Reading a nanobody interface on oligoribonuclease

The surface this nanobody covers on oligoribonuclease, from a Saccharomycetales yeast, includes a strand bearing acidic side chains, a helix with tryptophan and histidines, a largely basic helix and several loops. The binder reaches it mainly through CDR3, with help from CDR2. All structures and binding outcomes here come from computation, not measurement.

Target sequence: MEPPLVWIDCEMTGLDQKNDVIIEICCLITNGSLKVLDKTGYESVVHCSKSKLDAMSPWCVKHHGASGLTKRCLESPKTMKQVETELLEYLKRHVRPKKGIVAGNCIHQDKIFLAKDMPRVHAYLHFRIIDVSSIKEVMKRHNPKMVKRMPYKQNKHTARSDIEESIGELKWYYKNYLRR

Starting binder sequence: QVQLVESGGGLVQAGGSLRLSCAASGRTVRDLSIGWFRQAQGKEREFVATIVWGDGETYYTNSVKGRFTISRDDATNTVYLQMNSLKPEDTAIYYCAAAEEVKPSWLYYPRVYEYWGQGTQVTVSS

A model of the two together, with the target as the first chain:
Amino acid sequence: MEPPLVWIDCEMTGLDQKNDVIIEICCLITNGSLKVLDKTGYESVVHCSKSKLDAMSPWCVKHHGASGLTKRCLESPKTMKQVETELLEYLKRHVRPKKGIVAGNCIHQDKIFLAKDMPRVHAYLHFRIIDVSSIKEVMKRHNPKMVKRMPYKQNKHTARSDIEESIGELKWYYKNYLRR
Amino acid sequence: QVQLVESGGGLVQAGGSLRLSCAASGRTVRDLSIGWFRQAQGKEREFVATIVWGDGETYYTNSVKGRFTISRDDATNTVYLQMNSLKPEDTAIYYCAAAEEVKPSWLYYPRVYEYWGQGTQVTVSS
């Protein structure tokens, strides 16, 4: 059996890896055929102080406020370490150590933040990634006409919906571009 | 390959209006997040506004809220920036930029925009 794929999407206070932090994380696990193995998955928000949330860029303040994420972070009782521990326990129930391959779009950015904020989770996962956006970059260069055939995404602005759309995108590549 | 061409810049007196246009080719504007950035002489390029791929949600920097409106016309494959109540502080080169499907929270950062126009000068006289 091929190792499972560990789909992760993070929301952060910004993209400055030194000063910004993860505030929301969602994880779904699929097999190699992209079947979701546990529909519940794991998702949580990390407590973040009002002063830190207010110090985000004006754009992030507006966006996370409008989506409701700011309120959920203020109200969350969970620290980064608690969310890390919960996610690690979730991963241990579904994947063997070092065997879960992290997957997503632009997943290298999420992995940078995992290494900093959730190092035990980062260490538990396989060192390789599947970055769905890389397949698109290959297709844009190798078969640009096919880009126009890609289905539209809904862009619902939630971590779970972003993961579901990334899984759907890879399924589309399996069927249309990476055909057997 | 996406190409972006800005137009509509010029000289205008304070309190006046201009509409900037960003004509895109190579991709439909609905599939991209299209943003406007501006650069005043001696300053760094700064975010002005963006319209997000797909649903067309819009975001603005605080200094232009209520004065500037970004919009998208799928029929002409063009994004507009309507600039009202212009101030001398709005004087800058305005750049149109396009990003592939990225999280809206990332659209403040110029580095996530893959395609850039050549810019159009806006000068607001007092």

Residues are numbered sequentially along each chain, not by an antibody scheme. Every change is in the binder. Each variant is built on and compared with the template, the best design so far, which at first is the starting sequence.

What does K103H do in CDR3? Prediction: The effect is strongly negative. Binder K103 forms salt bridges with target D9 and E11 and a hydrogen bond to the backbone of C10. With histidine, no reliable binding pose emerges. Being shorter and mostly uncharged, it probably cannot satisfy this acidic strand.

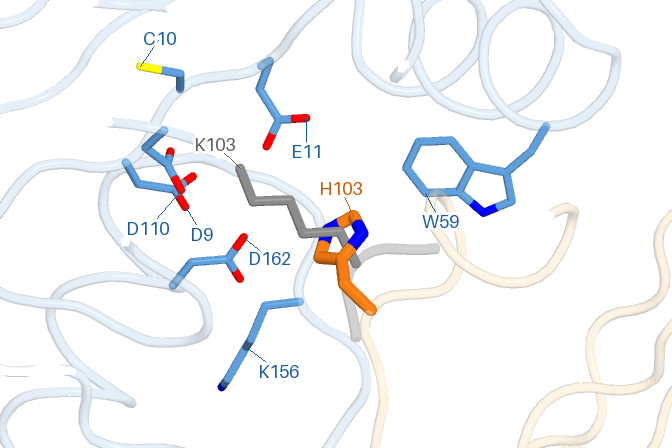
K103H near target D9, C10, E11 and D162, with the old side chain in gray, the new one in orange and target residues in blue. Dashes in these pictures mark polar contacts in a single prediction; the text counts only contacts that most of the models share.

How does the charge reversal E101K in CDR3 fare? Prediction: The modelled interface improves. Binder E101 has a salt bridge with target K136, whereas the lysine only grazes target K153. Elsewhere, binder W53 gains contact with target Q154. These contacts do not readily explain why giving up a salt bridge pays. This variant becomes the template.

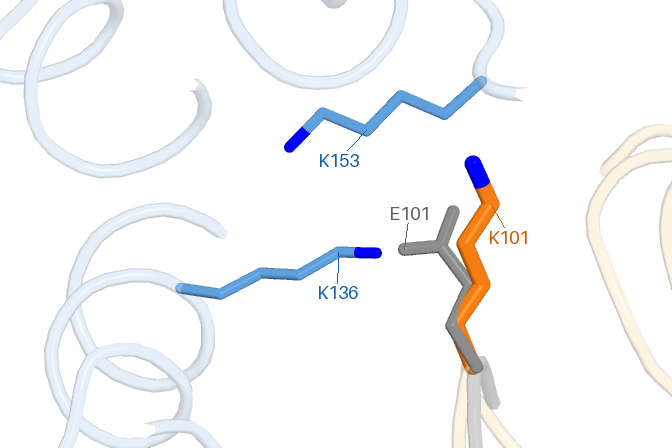
E101K with target K136 and K153.

What happens with W53H in CDR2? Prediction: The change is harmless, with no clear gain. Binder W53 lies against target K153, Q154 and N155, while histidine only brushes Y152. Binder K101 gains a salt bridge to target E165, and binder P104 loses contact with target N155. Either these shifts balance or the tryptophan contributes little. The template keeps W53.

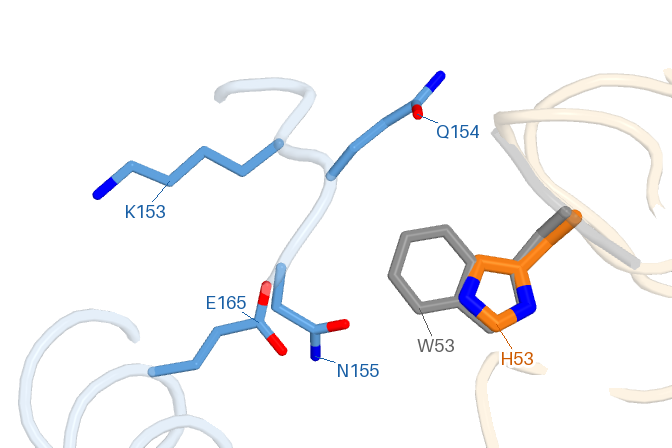
W53H with target K153, Q154, N155 and E165.

What if K103Y and R111N are combined in CDR3? Prediction: Together they greatly destabilize the complex. The pair removes the lysine that bridges to target D9 and E11 and the arginine that hydrogen-bonds to the backbone of target L15. No dependable pose remains. Either loss could be responsible, and this variant cannot separate them.

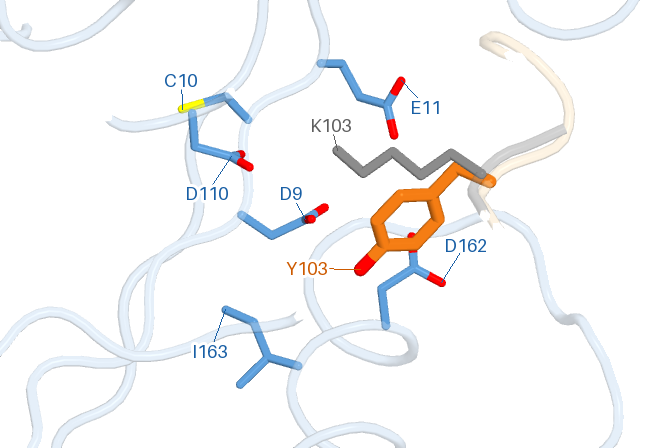
K103Y, laid onto the earlier design's pose, with target D9, C10, E11 and D162.

How does the binder respond to R30V in CDR1 with W106F in CDR3? Prediction: The modelled interface deteriorates sharply, and the binder cannot be placed with confidence. In the template, R30 scarcely meets target Y152, while W106 nestles against target L15, C106 and Q109. Shrinking that ring is the likelier cause, but neither change is tested alone.

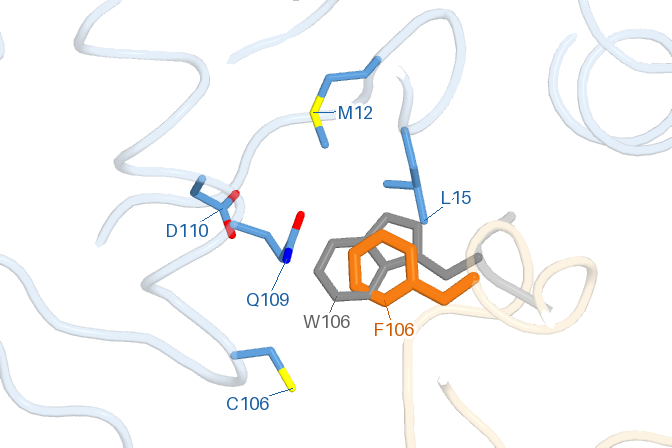
W106F with target M12, L15, C106 and Q109.

What does R111A in CDR3 do by itself? Prediction: It is very harmful. Alanine has no way to replace the hydrogen bond from binder R111 to the backbone of target L15, and the pose becomes uncertain. The long arginine side chain may help pin CDR3 to this target loop. The template is unchanged.

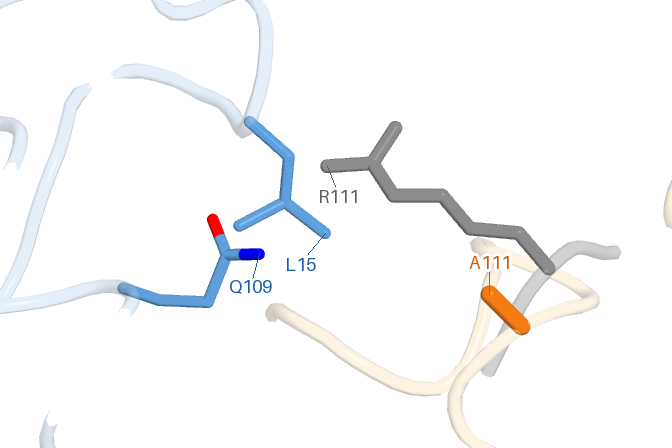
R111A with target L15 and Q109.

What is the effect of S105Y in CDR3? Prediction: It stabilizes the complex. The serine simply touches target W59. Tyrosine rests against target C60, H63 and H64 and hydrogen-bonds to E11 and the backbone of M12. Binder K103 also gains a salt bridge to target D162, and binder T50 meets target W59. The tyrosine appears to fill space beside the helix while its hydroxyl reaches the strand. S105Y joins E101K in the template.

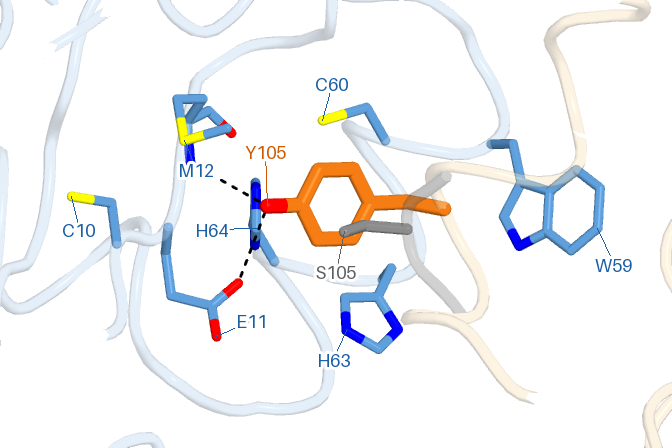
S105Y with target E11, M12, W59, C60, H63 and H64.

How does P104W, next door in CDR3, fare? Prediction: The effect is negative. Binder P104 touches target H63, and tryptophan keeps that contact while adding W59 and H157. The wider contact does not explain the setback. Proline restricts the backbone, so it may hold the loop in a shape that suits its neighbours K103 and Y105. P104 stays.

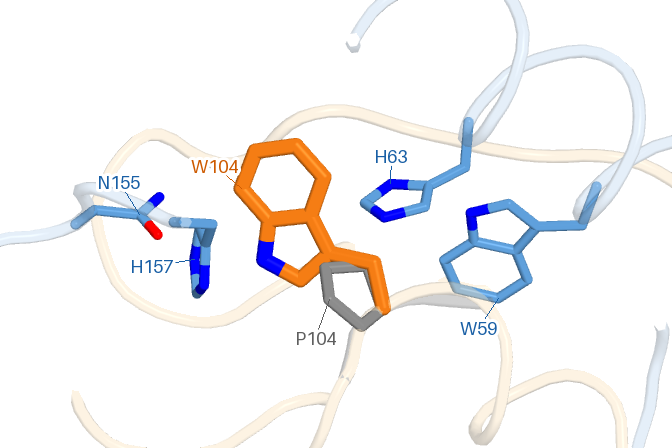
P104W with target W59, H63, N155 and H157.

What does W53F do in CDR2? Prediction: The modelled interface is about as good as before. In this template binder W53 contacts target N155, and phenylalanine reaches both K153 and N155. Binder K101 picks up contact with target K153, while binder K103 loses its hydrogen bond to the target C10 backbone. A smaller ring seems adequate here, but it is not carried forward.

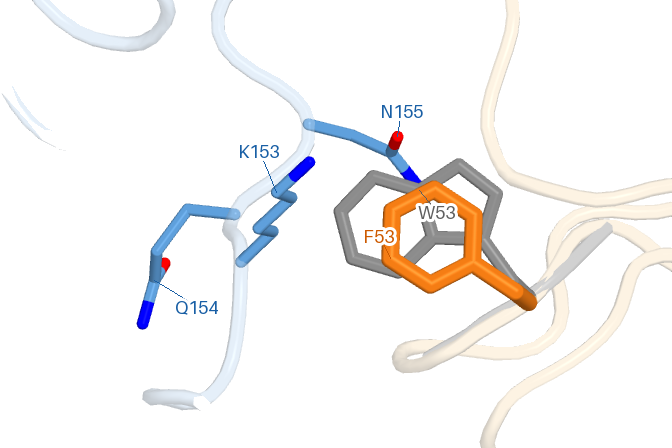
W53F with target K153, Q154 and N155.

What follows from Y105F in CDR3? Prediction: The complex is severely destabilized, with no trustworthy pose. Phenylalanine keeps the ring of binder Y105 but lacks the hydroxyl that bonds to target E11 and the M12 backbone. Since nothing else changes, those hydrogen bonds are probably central to what tyrosine offers.

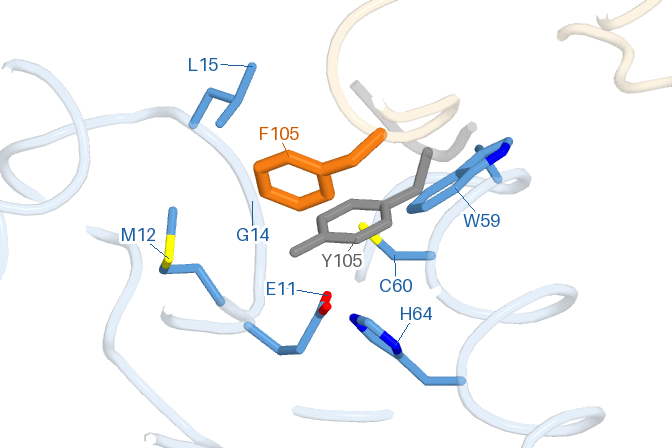
Y105F with target E11, M12, C60 and H64.

What about P104Y together with Y105F in CDR3? Prediction: The pair is highly harmful. Binder Y104 extends the proline's contact with target H63 to W59, H157 and N155, hydrogen-bonding to the last. Binder F105 sits among target E11, M12, G14, L15, C60 and H64, but without the tyrosine's hydrogen bonds. Binder K103 trades its salt bridge with target E11 for one with D110, and CDR2 gains contacts with target W59 and K62. The added contacts apparently cannot make up for the lost polar bonds, though replacing proline may cost something too.

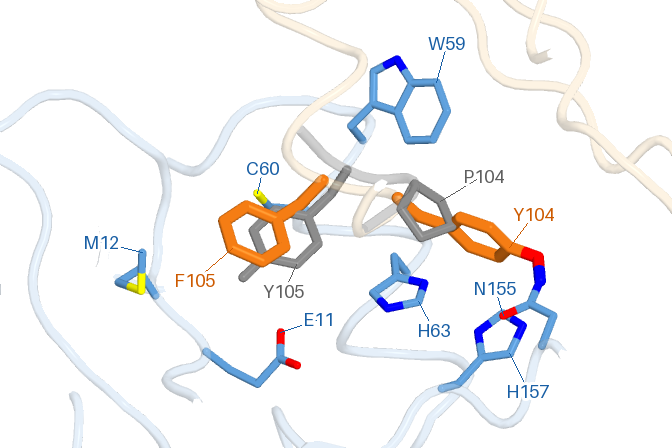
P104Y and Y105F with target E11, M12, W59, C60, H63, N155 and H157.

What does K103H do in the template that carries Y105? Prediction: Its effect is again strongly negative. Binder K103 here bridges to target D9, E11 and D162 and bonds to the C10 backbone, while the histidine variant has no convincing pose. The tyrosine does not seem to relieve the need for a long, positive side chain in this acidic cluster.

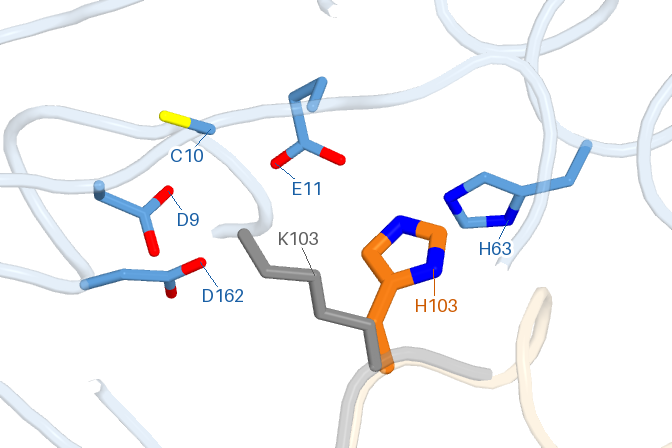
K103H, laid onto the earlier design's pose, with target D9, C10, E11, H63 and D162.

How do E57D in CDR2 and Y108E in CDR3 fare together? Prediction: The pair is helpful. Binder position 57 has no lasting target contact with either residue. Binder Y108 leans on target S57, whereas glutamate hydrogen-bonds to it and also touches target W59. Binder E114 gains a salt bridge with target R141. The contacts point toward position 108, though this variant alone cannot assign credit. Both changes enter the template.

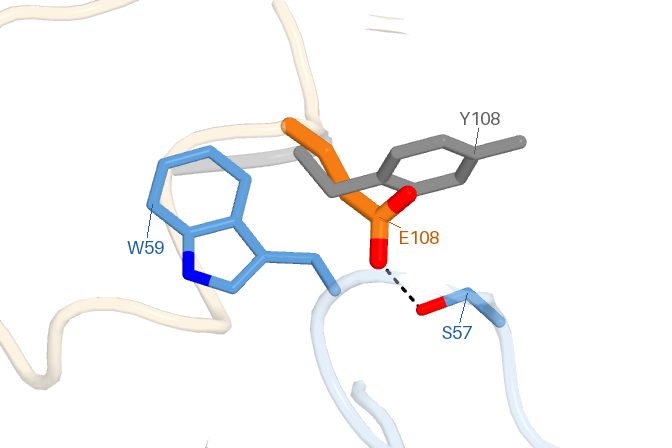
Y108E with target S57 and W59.

What happens with W53S in CDR2? Prediction: The effect is neutral. Binder W53 rests on target K153 and N155, and serine keeps only a glancing contact with N155. With histidine, phenylalanine and serine all tolerated, this patch seems to contribute little. The template retains tryptophan.

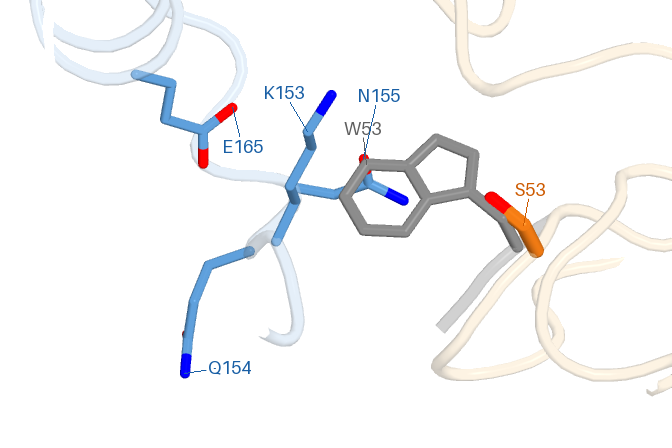
W53S with target K153, Q154, N155 and E165.

What does R111S do in CDR3? Prediction: The modelled interface deteriorates. Binder R111 both lies against target L15 and bonds to its backbone, while serine makes no persistent target contact. The salt bridge from binder E114 to target R141 also disappears. As with alanine, the side chain is probably too short to reach the loop. R111 stays.

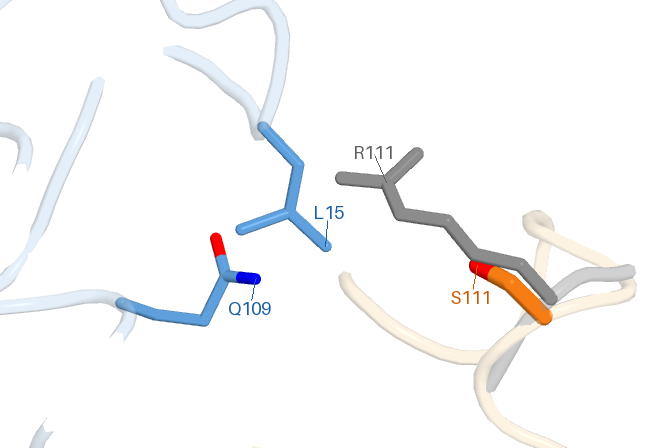
R111S with target L15 and Q109.

How does D55E in CDR2 fare? Prediction: It is harmless but brings no benefit. Binder D55 skims target Y152 and N155, and glutamate skims only Y152. A slightly longer side chain with the same charge seems to matter little at this edge of the interface, and the change is not kept.

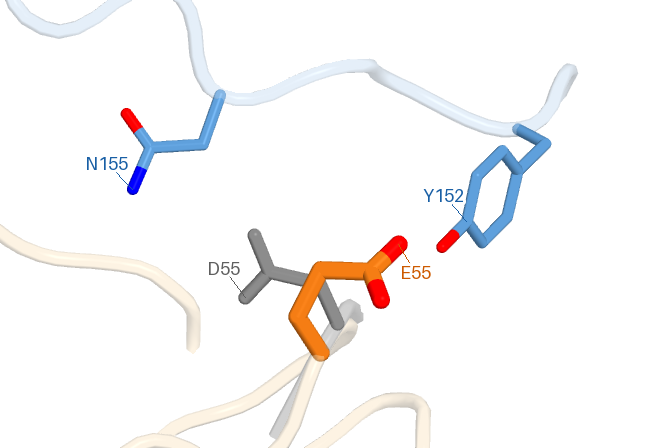
D55E with target Y152 and N155.

What if E108Y returns tyrosine to CDR3 while binder D57 remains? Prediction: The reversal destabilizes the complex. Tyrosine touches target S57 but lacks the glutamate's hydrogen bond to it and its contact with target W59. The bridge from binder E114 to target R141 is lost as well. This isolates position 108 and supports glutamate as a source of the earlier paired gain, perhaps because its carboxylate suits the serine hydroxyl. E108 stays.

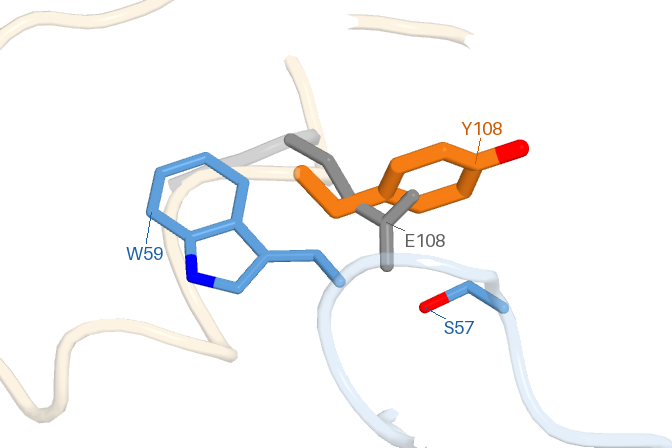
E108Y with target S57 and W59.

What is the effect of Y115E in CDR3? Prediction: The modelled interface is essentially as good as the template's. Binder Y115 hydrogen-bonds to target K140, while glutamate finds no stable partner despite its complementary charge. Binder Y105 gains contact with target G14, and binder E114 loses its bridge to target R141. Neither lost interaction appears essential. The template keeps Y115.

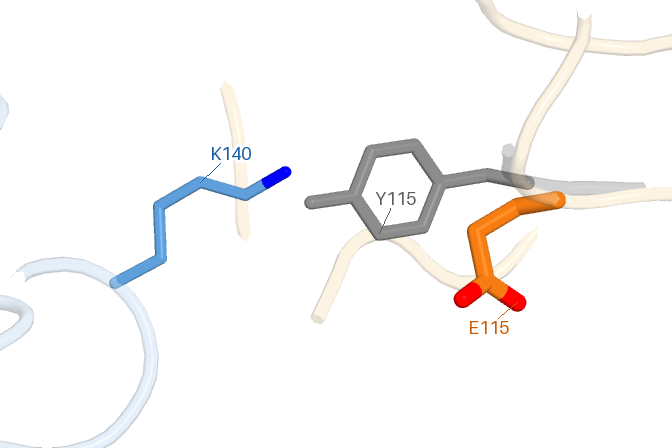
Y115E with target K140.

The best design overall carries E57D, E101K, S105Y and Y108E. It is predicted to bind far better than the starting nanobody, and its modelled interface is a confident one.

Final binder sequence: QVQLVESGGGLVQAGGSLRLSCAASGRTVRDLSIGWFRQAQGKEREFVATIVWGDGDTYYTNSVKGRFTISRDDATNTVYLQMNSLKPEDTAIYYCAAAEKVKPYWLEYPRVYEYWGQGTQVTVSS

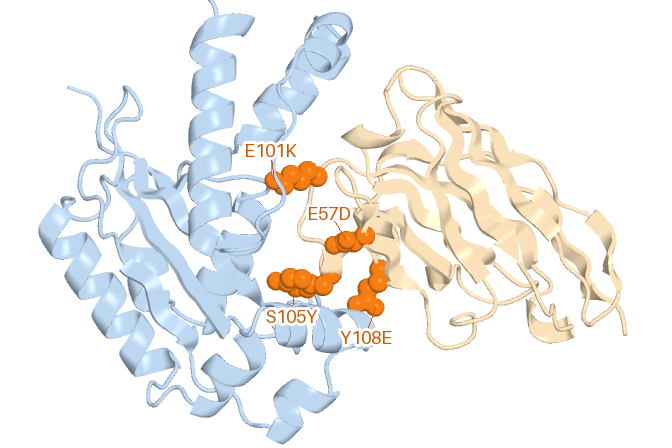
The whole final complex, with the target in pale blue, the binder in pale orange and side chains that differ from the start as orange spheres.

For this target, the predictions favor a CDR3 that places polar groups precisely. Binder position 103 calls for lysine, whose long, positive side chain meets target D9, E11 and D162. Position 105 calls for tyrosine, with its ring against target C60, H63 and H64 and its hydroxyl toward E11 and the M12 backbone. Arginine is preferred at 111, reaching target L15, and glutamate at 108, bonding to target S57. Lysine outperforms glutamate at 101, possibly helped by its salt bridge to target E165 in the final model. Binder W106, against target L15, C106 and Q109, is prudent to keep, although it is changed only as part of a pair.

The predictions argue against histidine at binder position 103, phenylalanine at 105, short side chains at 111 and a bulky aromatic in place of P104, even when it touches more of the target. Binder positions 53, 55 and 115 tolerate the substitutions tried, but none of these brings a predicted gain.